# Mutating a minibinder against an AsnC family regulator

The target is an AsnC family transcriptional regulator from Actinomycetes.

Target sequence: MVTAIVFVKADVARIPEVAEQIAALDGVTEVYSVTGRVDLITMVRVRDHDAVAAVVADRLNKIPGVSDTETHIAFRAYSSHDLDAAFSLGD

Starting binder sequence: GVRVRLDIALARDGEDVIFVLIVTITRGGKRRVFVMYARVNPRDDGSELREMLRRPRIYRAFFRRRGVRRAARRLRRAARIVRREAAEVRSQ

Predicted starting complex, target first:
């Protein structure tokens, strides 16, 4: 399994529609609307590097409103334990 | 209660490390996500990453003061892990 990080710039008027269409793609696990230099961060989890290229080049890049993408293959991913036990929020 | 999940993804871009931190907070069935990202040089002492993680503003809406401090400690630990992993990539 390969995890890829895809930074997406999109037409500001279309960001909700673009995010929805990206989220519907096979291999896309998360789509985040962000502020800063890019508009969306997309997490892709697929079998191999060729599958990453297929999702990005053949599907994601062709979504109307996507103006630029930047893809990075993750060499490491961490899921730290949640913090709810440490937060005894019922104090 | 409140559930907090941290997810970290690291990618290489030349000699730099792309760092994405995803903080997912679930409270009463509502889910909110905060995403931070940066380009980190493995030879850096981690000062940029530490500064980014010192901005607790994104946590105050969801945590009492004690929870903010605990979240900050978790994020500083994540920063140390990120620096260690980036250094190992450099040695390869």

All structures and outcomes here are computed, with each effect judged by comparing modelled interfaces rather than by measurement.

## 1. What does mutating binder arginine 83 to leucine do?

Result: The design ranks better and becomes the working design. Neither side chain, in the binder's second helix, steadily touches the target, so contacts do not explain the gain.

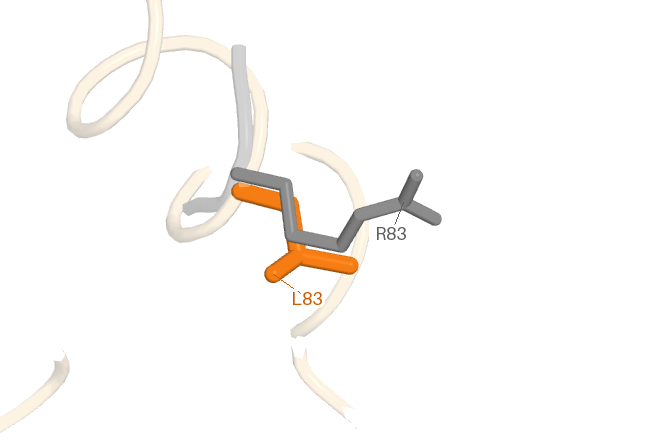
Arginine 83 to leucine, with no target residue near enough to draw; close-ups show old side chains gray, new ones orange and target residues blue. The close-ups each come from a single predicted structure, whose polar contacts are dashed; only those that persist from model to model count as bonds in the text.

## 2. What about arginine 5 to serine, valine 20 to serine and arginine 39 to glutamine?

Result: The design ranks far worse, with no reliable binding arrangement predicted. In the binder's strands, Arg5 only grazes the target, but Val20 rests on target Ile5 and Phe7, and Arg39 forms a salt bridge with target Glu70. Losing either the hydrophobic contact or the charge pair could be responsible.

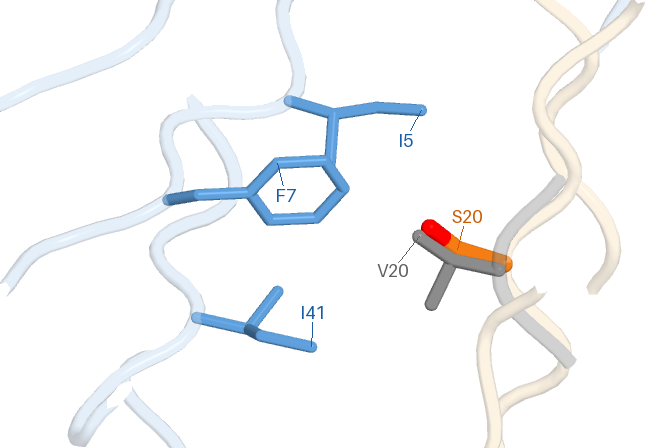
Valine 20 to serine, with target Ile5, Phe7 and Ile41.

## 3. How do leucine 10 to asparagine, arginine 12 to glutamate and tyrosine 37 to glutamine fare?

Result: They are predicted to destabilize the complex severely, leaving its geometry uncertain. Binder Leu10 and Arg12 lie against target Phe75, while Tyr37, in the third strand, covers target Phe7, Val34, Val38 and Ile41. The polar replacements probably suit these greasy surfaces poorly.

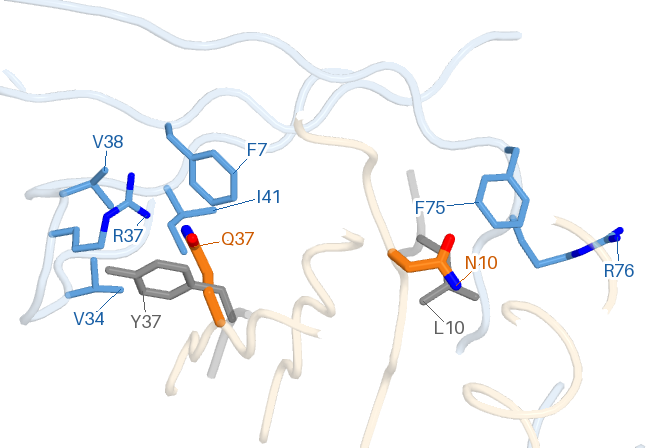
Tyrosine 37 to glutamine and leucine 10 to asparagine, overlaid on the earlier pose near target Phe7, Ile41 and Phe75.

## 4. What follows from isoleucine 8 to valine, leucine 10 to isoleucine and arginine 12 to phenylalanine?

Result: The design underperforms badly in silico and has no dependable placement. In the working design's first strand, Ile8 makes backbone hydrogen bonds with target Tyr78, and Leu10 with target Phe75 and Arg76. All the replacements are hydrophobic, so shape may matter as well as greasiness.

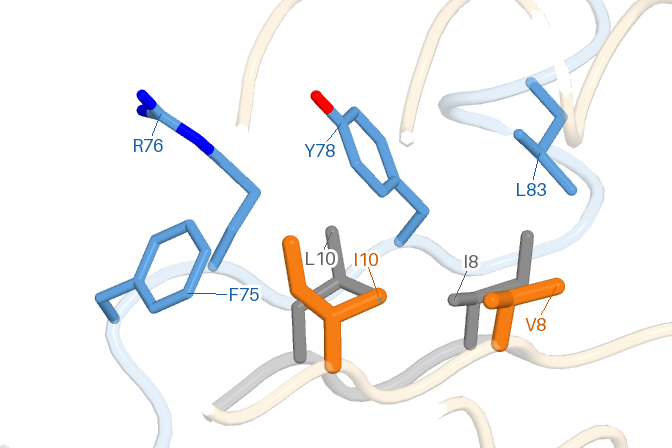
Leucine 10 to isoleucine and isoleucine 8 to valine, overlaid on the earlier pose near target Phe75 and Tyr78.

## 5. And isoleucine 8 to aspartate, alanine 11 to valine and glutamate 85 to leucine?

Result: These are expected to hurt greatly, and no convincing complex emerges. Aspartate would put a charge where binder Ile8 meets target Tyr78 and Leu83. Valine adds bulk beside target His72, and leucine gives up Glu85's salt bridge to target Arg76. Their effects cannot be separated.

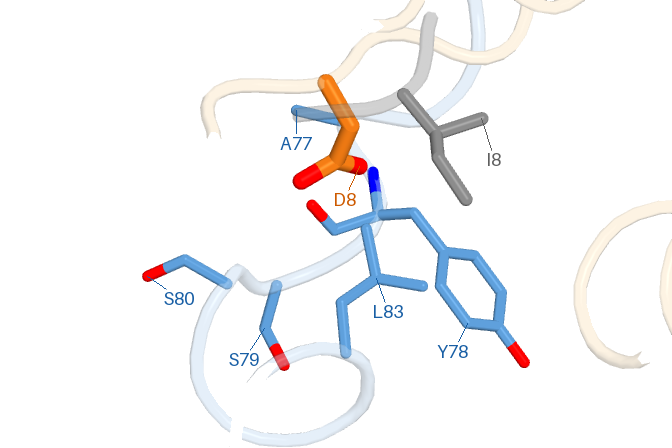
Isoleucine 8 to aspartate, with target Tyr78 and Leu83.

## 6. Does glutamate 51 to arginine matter?

Result: It is predicted to be harmless, with no clear gain, and is not kept. This position in the binder's first helix has no lasting target contact with either charge.

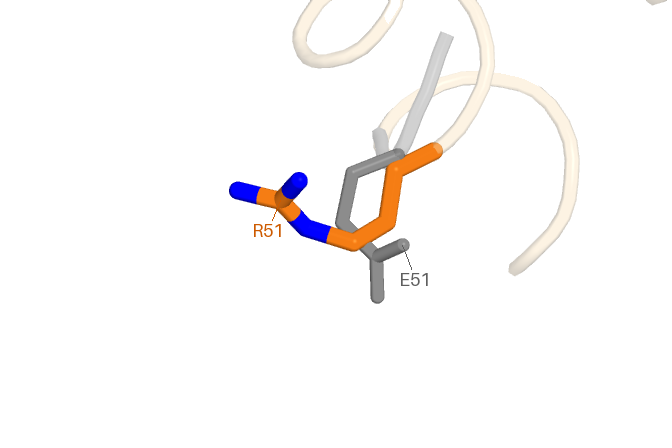
Glutamate 51 to arginine, with no target residue near enough to draw.

## 7. What comes of leucine 10 to glutamate, arginine 84 to glycine and glutamate 85 to aspartate?

Result: The design ranks far worse and cannot be placed with confidence. Glutamate would bring a negative charge against target Phe75, and the shorter Asp85 might not reach target Arg76. Binder Arg84 has no steady contact, but glycine could loosen its helix.

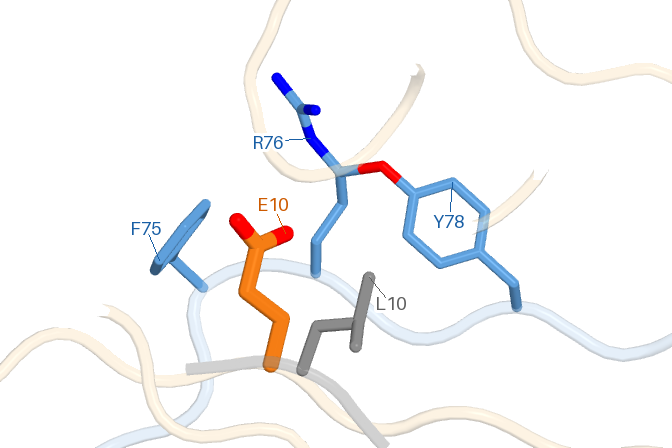
Leucine 10 to glutamate, with target Phe75, Arg76 and Tyr78.

## 8. How about aspartate 7 to tyrosine, leucine 10 to glutamate and isoleucine 81 to leucine?

Result: The combination is predicted to be very harmful, with no trustworthy pose. Binder Asp7 only brushes the target, whereas Ile81 nestles against target Tyr78, Leu83 and Phe87. Glu10, shared with the previous design, is a suspect but is never tested alone.

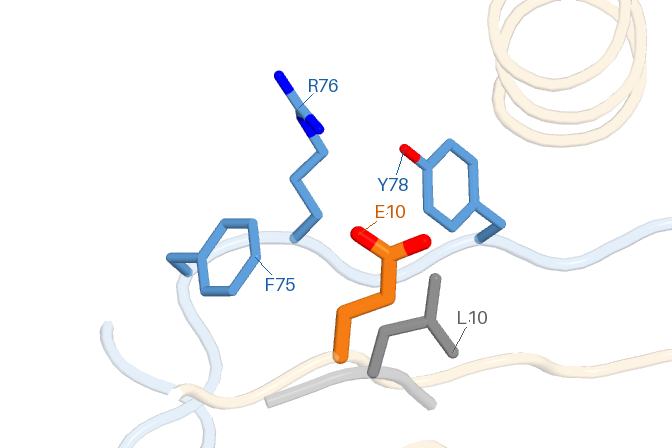
Leucine 10 to glutamate, beside target Phe75, Arg76 and Tyr78.

## 9. What do glutamate 51 to arginine, proline 56 to alanine and arginine 77 to asparagine do?

Result: This design outperforms the working design in silico, and all three mutations carry forward. Binder positions 51 and 56 stay off the interface. In the second helix, Asn77 keeps arginine's contact with target Phe87 and adds a hydrogen bond to the backbone of target Leu83. That bond may help, though contacts also change elsewhere.

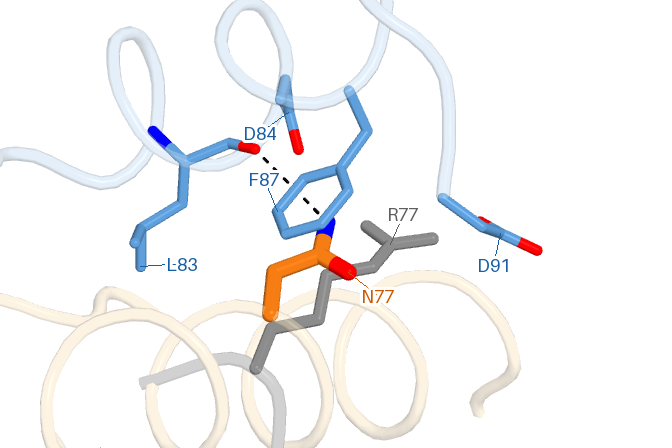
Arginine 77 to asparagine, with target Leu83, Asp84 and Phe87.

## 10. What about leucine 10 to tryptophan, arginine 74 to asparagine and arginine 76 to histidine?

Result: A large destabilization is predicted, and the binder's position becomes uncertain. Tryptophan may crowd the strand pairing at target Phe75, while asparagine forfeits binder Arg74's salt bridge to target Asp84. Binder Arg76 has no steady contact to lose.

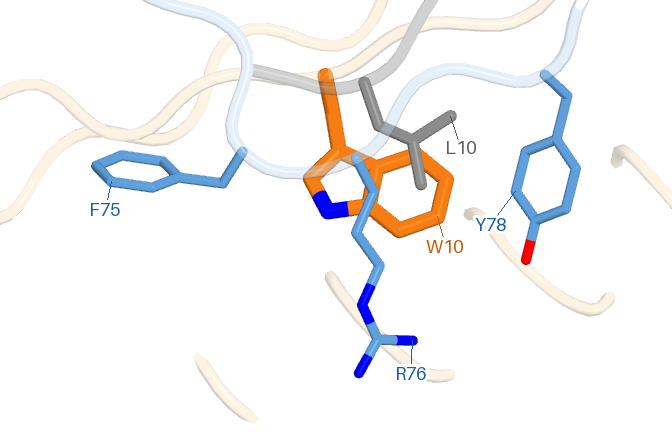
Leucine 10 to tryptophan, with target Phe75, Arg76 and Tyr78.

## 11. How does glutamate 85 to proline fare?

Result: It ranks worse. Binder Glu85 forms a salt bridge with target Arg76 and a hydrogen bond with target Tyr78; proline keeps neither, and the pose shifts. Since proline also disrupts helices, the cost need not come from the lost charge.

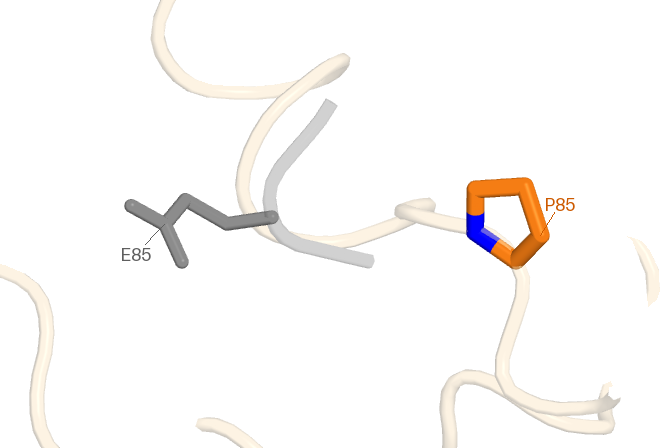
Glutamate 85 to proline, the old binder overlaid on the new pose, with no target residue near enough to draw.

## 12. What is the effect of aspartate 7 to tryptophan and threonine 26 to valine?

Result: The pair is predicted to be helpful, and both join the working design. Where binder Asp7 hardly reaches the target, Trp7 lies against target Met43 and Ala77, and binder Ile22 also gains contact with Met43. Covering this hydrophobic patch is the likelier explanation, as position 26 stays off the interface.

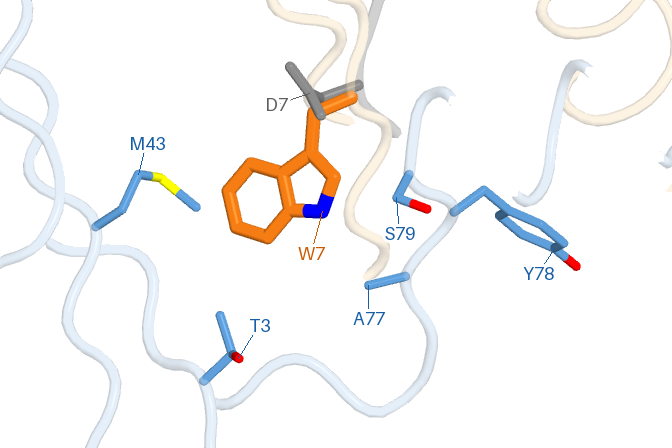
Aspartate 7 to tryptophan, with target Thr3, Met43 and Ala77.

## 13. What does arginine 12 to glutamate do alone?

Result: It underperforms by a wide margin in silico. This binder loop residue still touches target Phe75, but Ile22 loses target Met43, and Arg80 loses target Phe87 and Asp91. A negative charge seems unwelcome here, although the local contact does not show why.

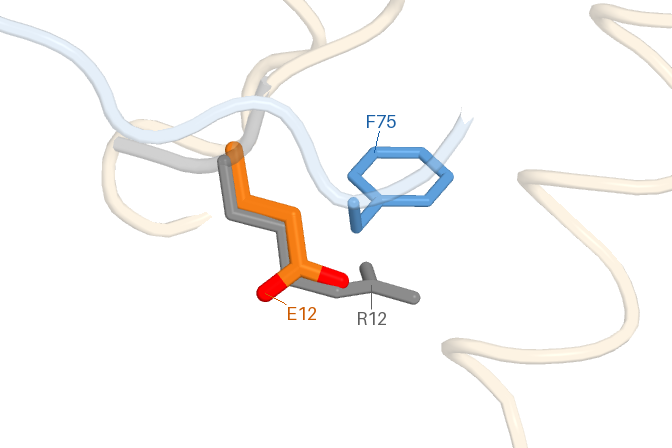
Arginine 12 to glutamate, with target Phe75.

## 14. And isoleucine 8 to glutamate with aspartate 13 to serine?

Result: They are expected to hurt severely, and no pose is well supported. Serine would relieve the repulsion between binder Asp13 and target Glu70. Suspicion therefore falls on Glu8, which, like aspartate earlier, replaces a hydrophobic contact with target Tyr78 with a charge.

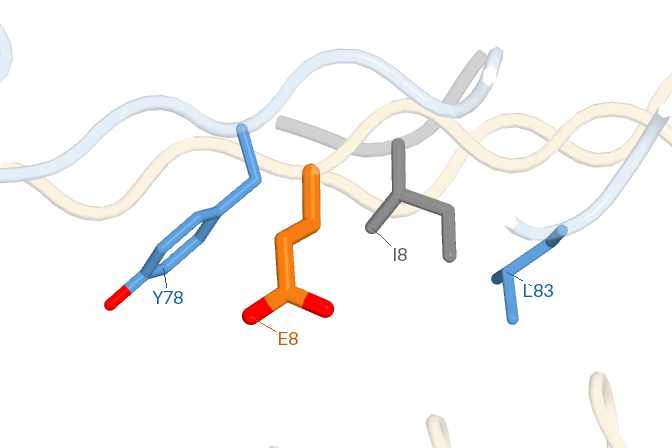
Isoleucine 8 to glutamate, with target Tyr78 and Leu83.

## 15. What follows from aspartate 13 to serine, isoleucine 22 to glutamate and arginine 70 to phenylalanine?

Result: The design ranks far worse. Binder Ser13 keeps the contact with target His72, and Phe70 loses only a glancing one. In the second strand, Glu22 gains a hydrogen bond to target Tyr32, but loses target Met43 and sits near target Glu30. That clash of like charges is a plausible cause.

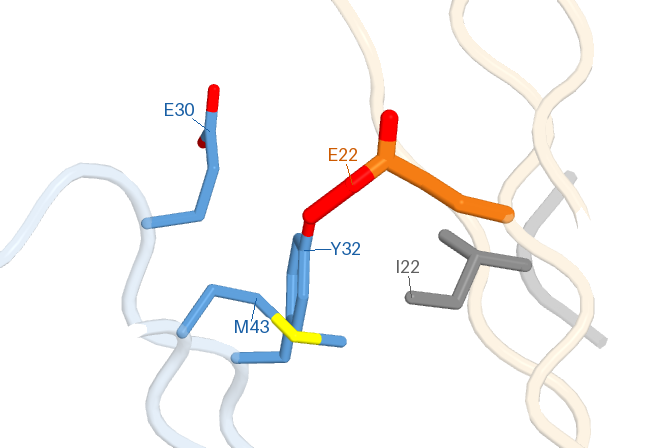
Isoleucine 22 to glutamate, with target Glu30, Tyr32 and Met43.

## 16. How do tryptophan 7 to tyrosine and valine 20 to isoleucine compare?

Result: They rank about level with the working design and are not kept. Binder Tyr7 still covers target Met43 and Ala77, and Ile20 reaches target Phe7 as well as Ile5, while Ile22 loses Met43. Similar side chains appear to be tolerated at these sites.

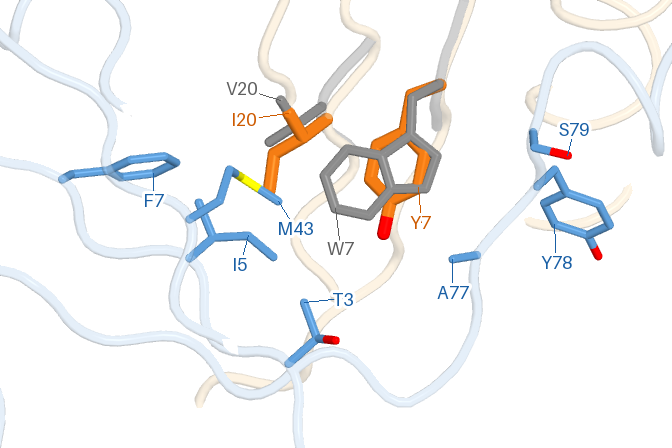
Tryptophan 7 to tyrosine and valine 20 to isoleucine, with target Ile5, Phe7, Met43 and Ala77.

## 17. What about tyrosine 37 to asparagine and asparagine 77 to proline?

Result: The design is predicted to destabilize the complex greatly. The smaller binder Asn37 touches target Phe7 instead of Ile41. Pro77 retains target Phe87 but loses the hydrogen bonds to the backbone of target Leu83 and Ala86. It may also distort its helix, since binder Arg74 loses contacts too.

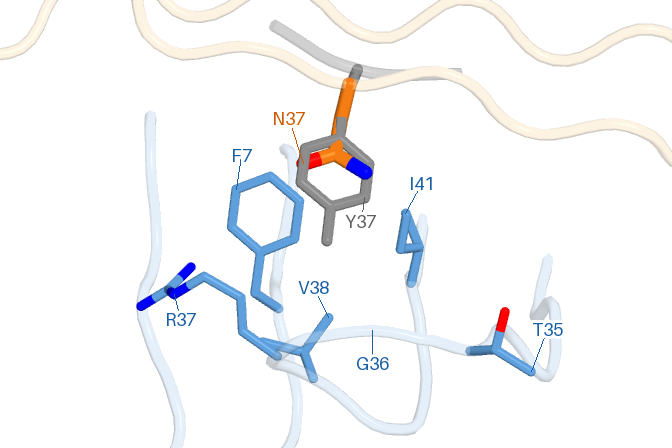
Tyrosine 37 to asparagine, with target Phe7, Val38 and Ile41.

## 18. What do leucine 10 to arginine, arginine 12 to isoleucine and glutamate 85 to isoleucine do?

Result: The design ranks far better, and all three mutations are kept. The binder's first strand slides two residues along the target, so Val4 replaces Leu6 opposite target Ser80. Binder Arg10 still touches target Phe75, but its backbone now pairs with target Ile73. Ile12 leaves Phe75 to bond with target Thr71's backbone and rest against Thr71 and Ile73. Ile85 touches target Arg76 without the former salt bridge. The longer strand pairing probably explains the gain, but no single mutation can be credited.

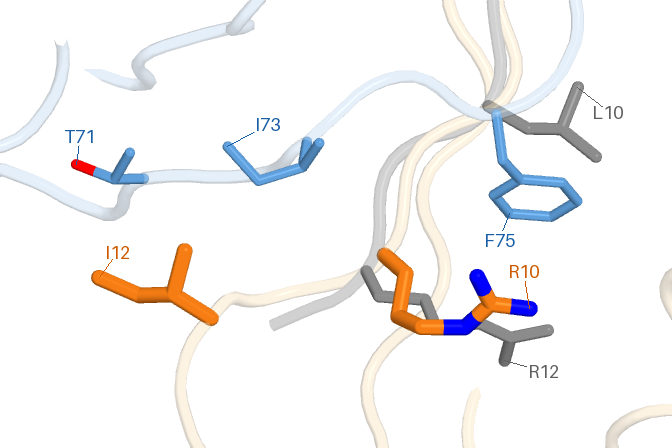
Leucine 10 to arginine and arginine 12 to isoleucine, the old binder overlaid on the new pose, with target Thr71, Ile73 and Phe75.

## What the target wants from a binder

Design 18 is the best overall, ranking far above the start with a confidently predicted interface.

Final binder sequence: GVRVRLWIARAIDGEDVIFVLIVTIVRGGKRRVFVMYARVNPRDDGSELRRMLRRARIYRAFFRRRGVRRAARRLRNAARIVLRIAAEVRSQ

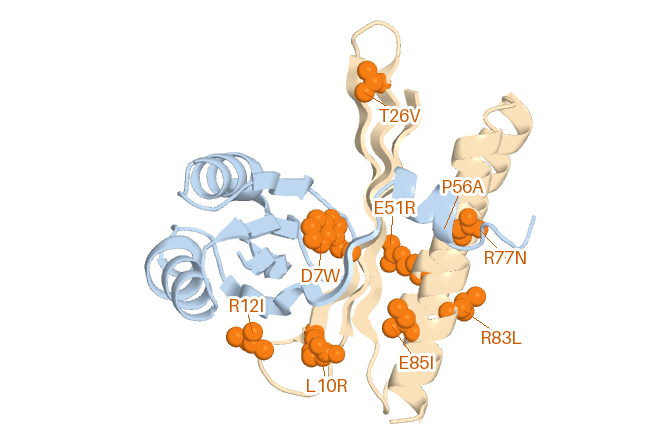
The final complex, with target pale blue, binder pale orange and side chains that differ from the start as orange spheres.

The predictions favor a binder strand whose backbone pairs with the target from Thr71 to Ser80. Hydrophobic Val4, Leu6, Ile8 and Ile12 line this strand, with Arg10 lying against target Phe75 and an aromatic residue at position 7 covering target Met43 and Ala77.

Beside it, hydrophobic binder residues at 18, 20, 22 and 35, together with Tyr37, cover target Ile5, Phe7, Tyr32, Val34 and Ile41. The second helix offers Asn77 to the backbone of target Leu83, and Ile81 to target Tyr78 and Phe87. Binder Arg5, Arg39 and Arg74 pair with target Glu30, Glu70 and Asp84, respectively.

The predictions most directly disfavor glutamate at binder position 12 and proline at 85. From combined mutations only, they also caution against acidic residues at 8, 10 and 22, polar replacements for Val20 or Tyr37, and proline at 77.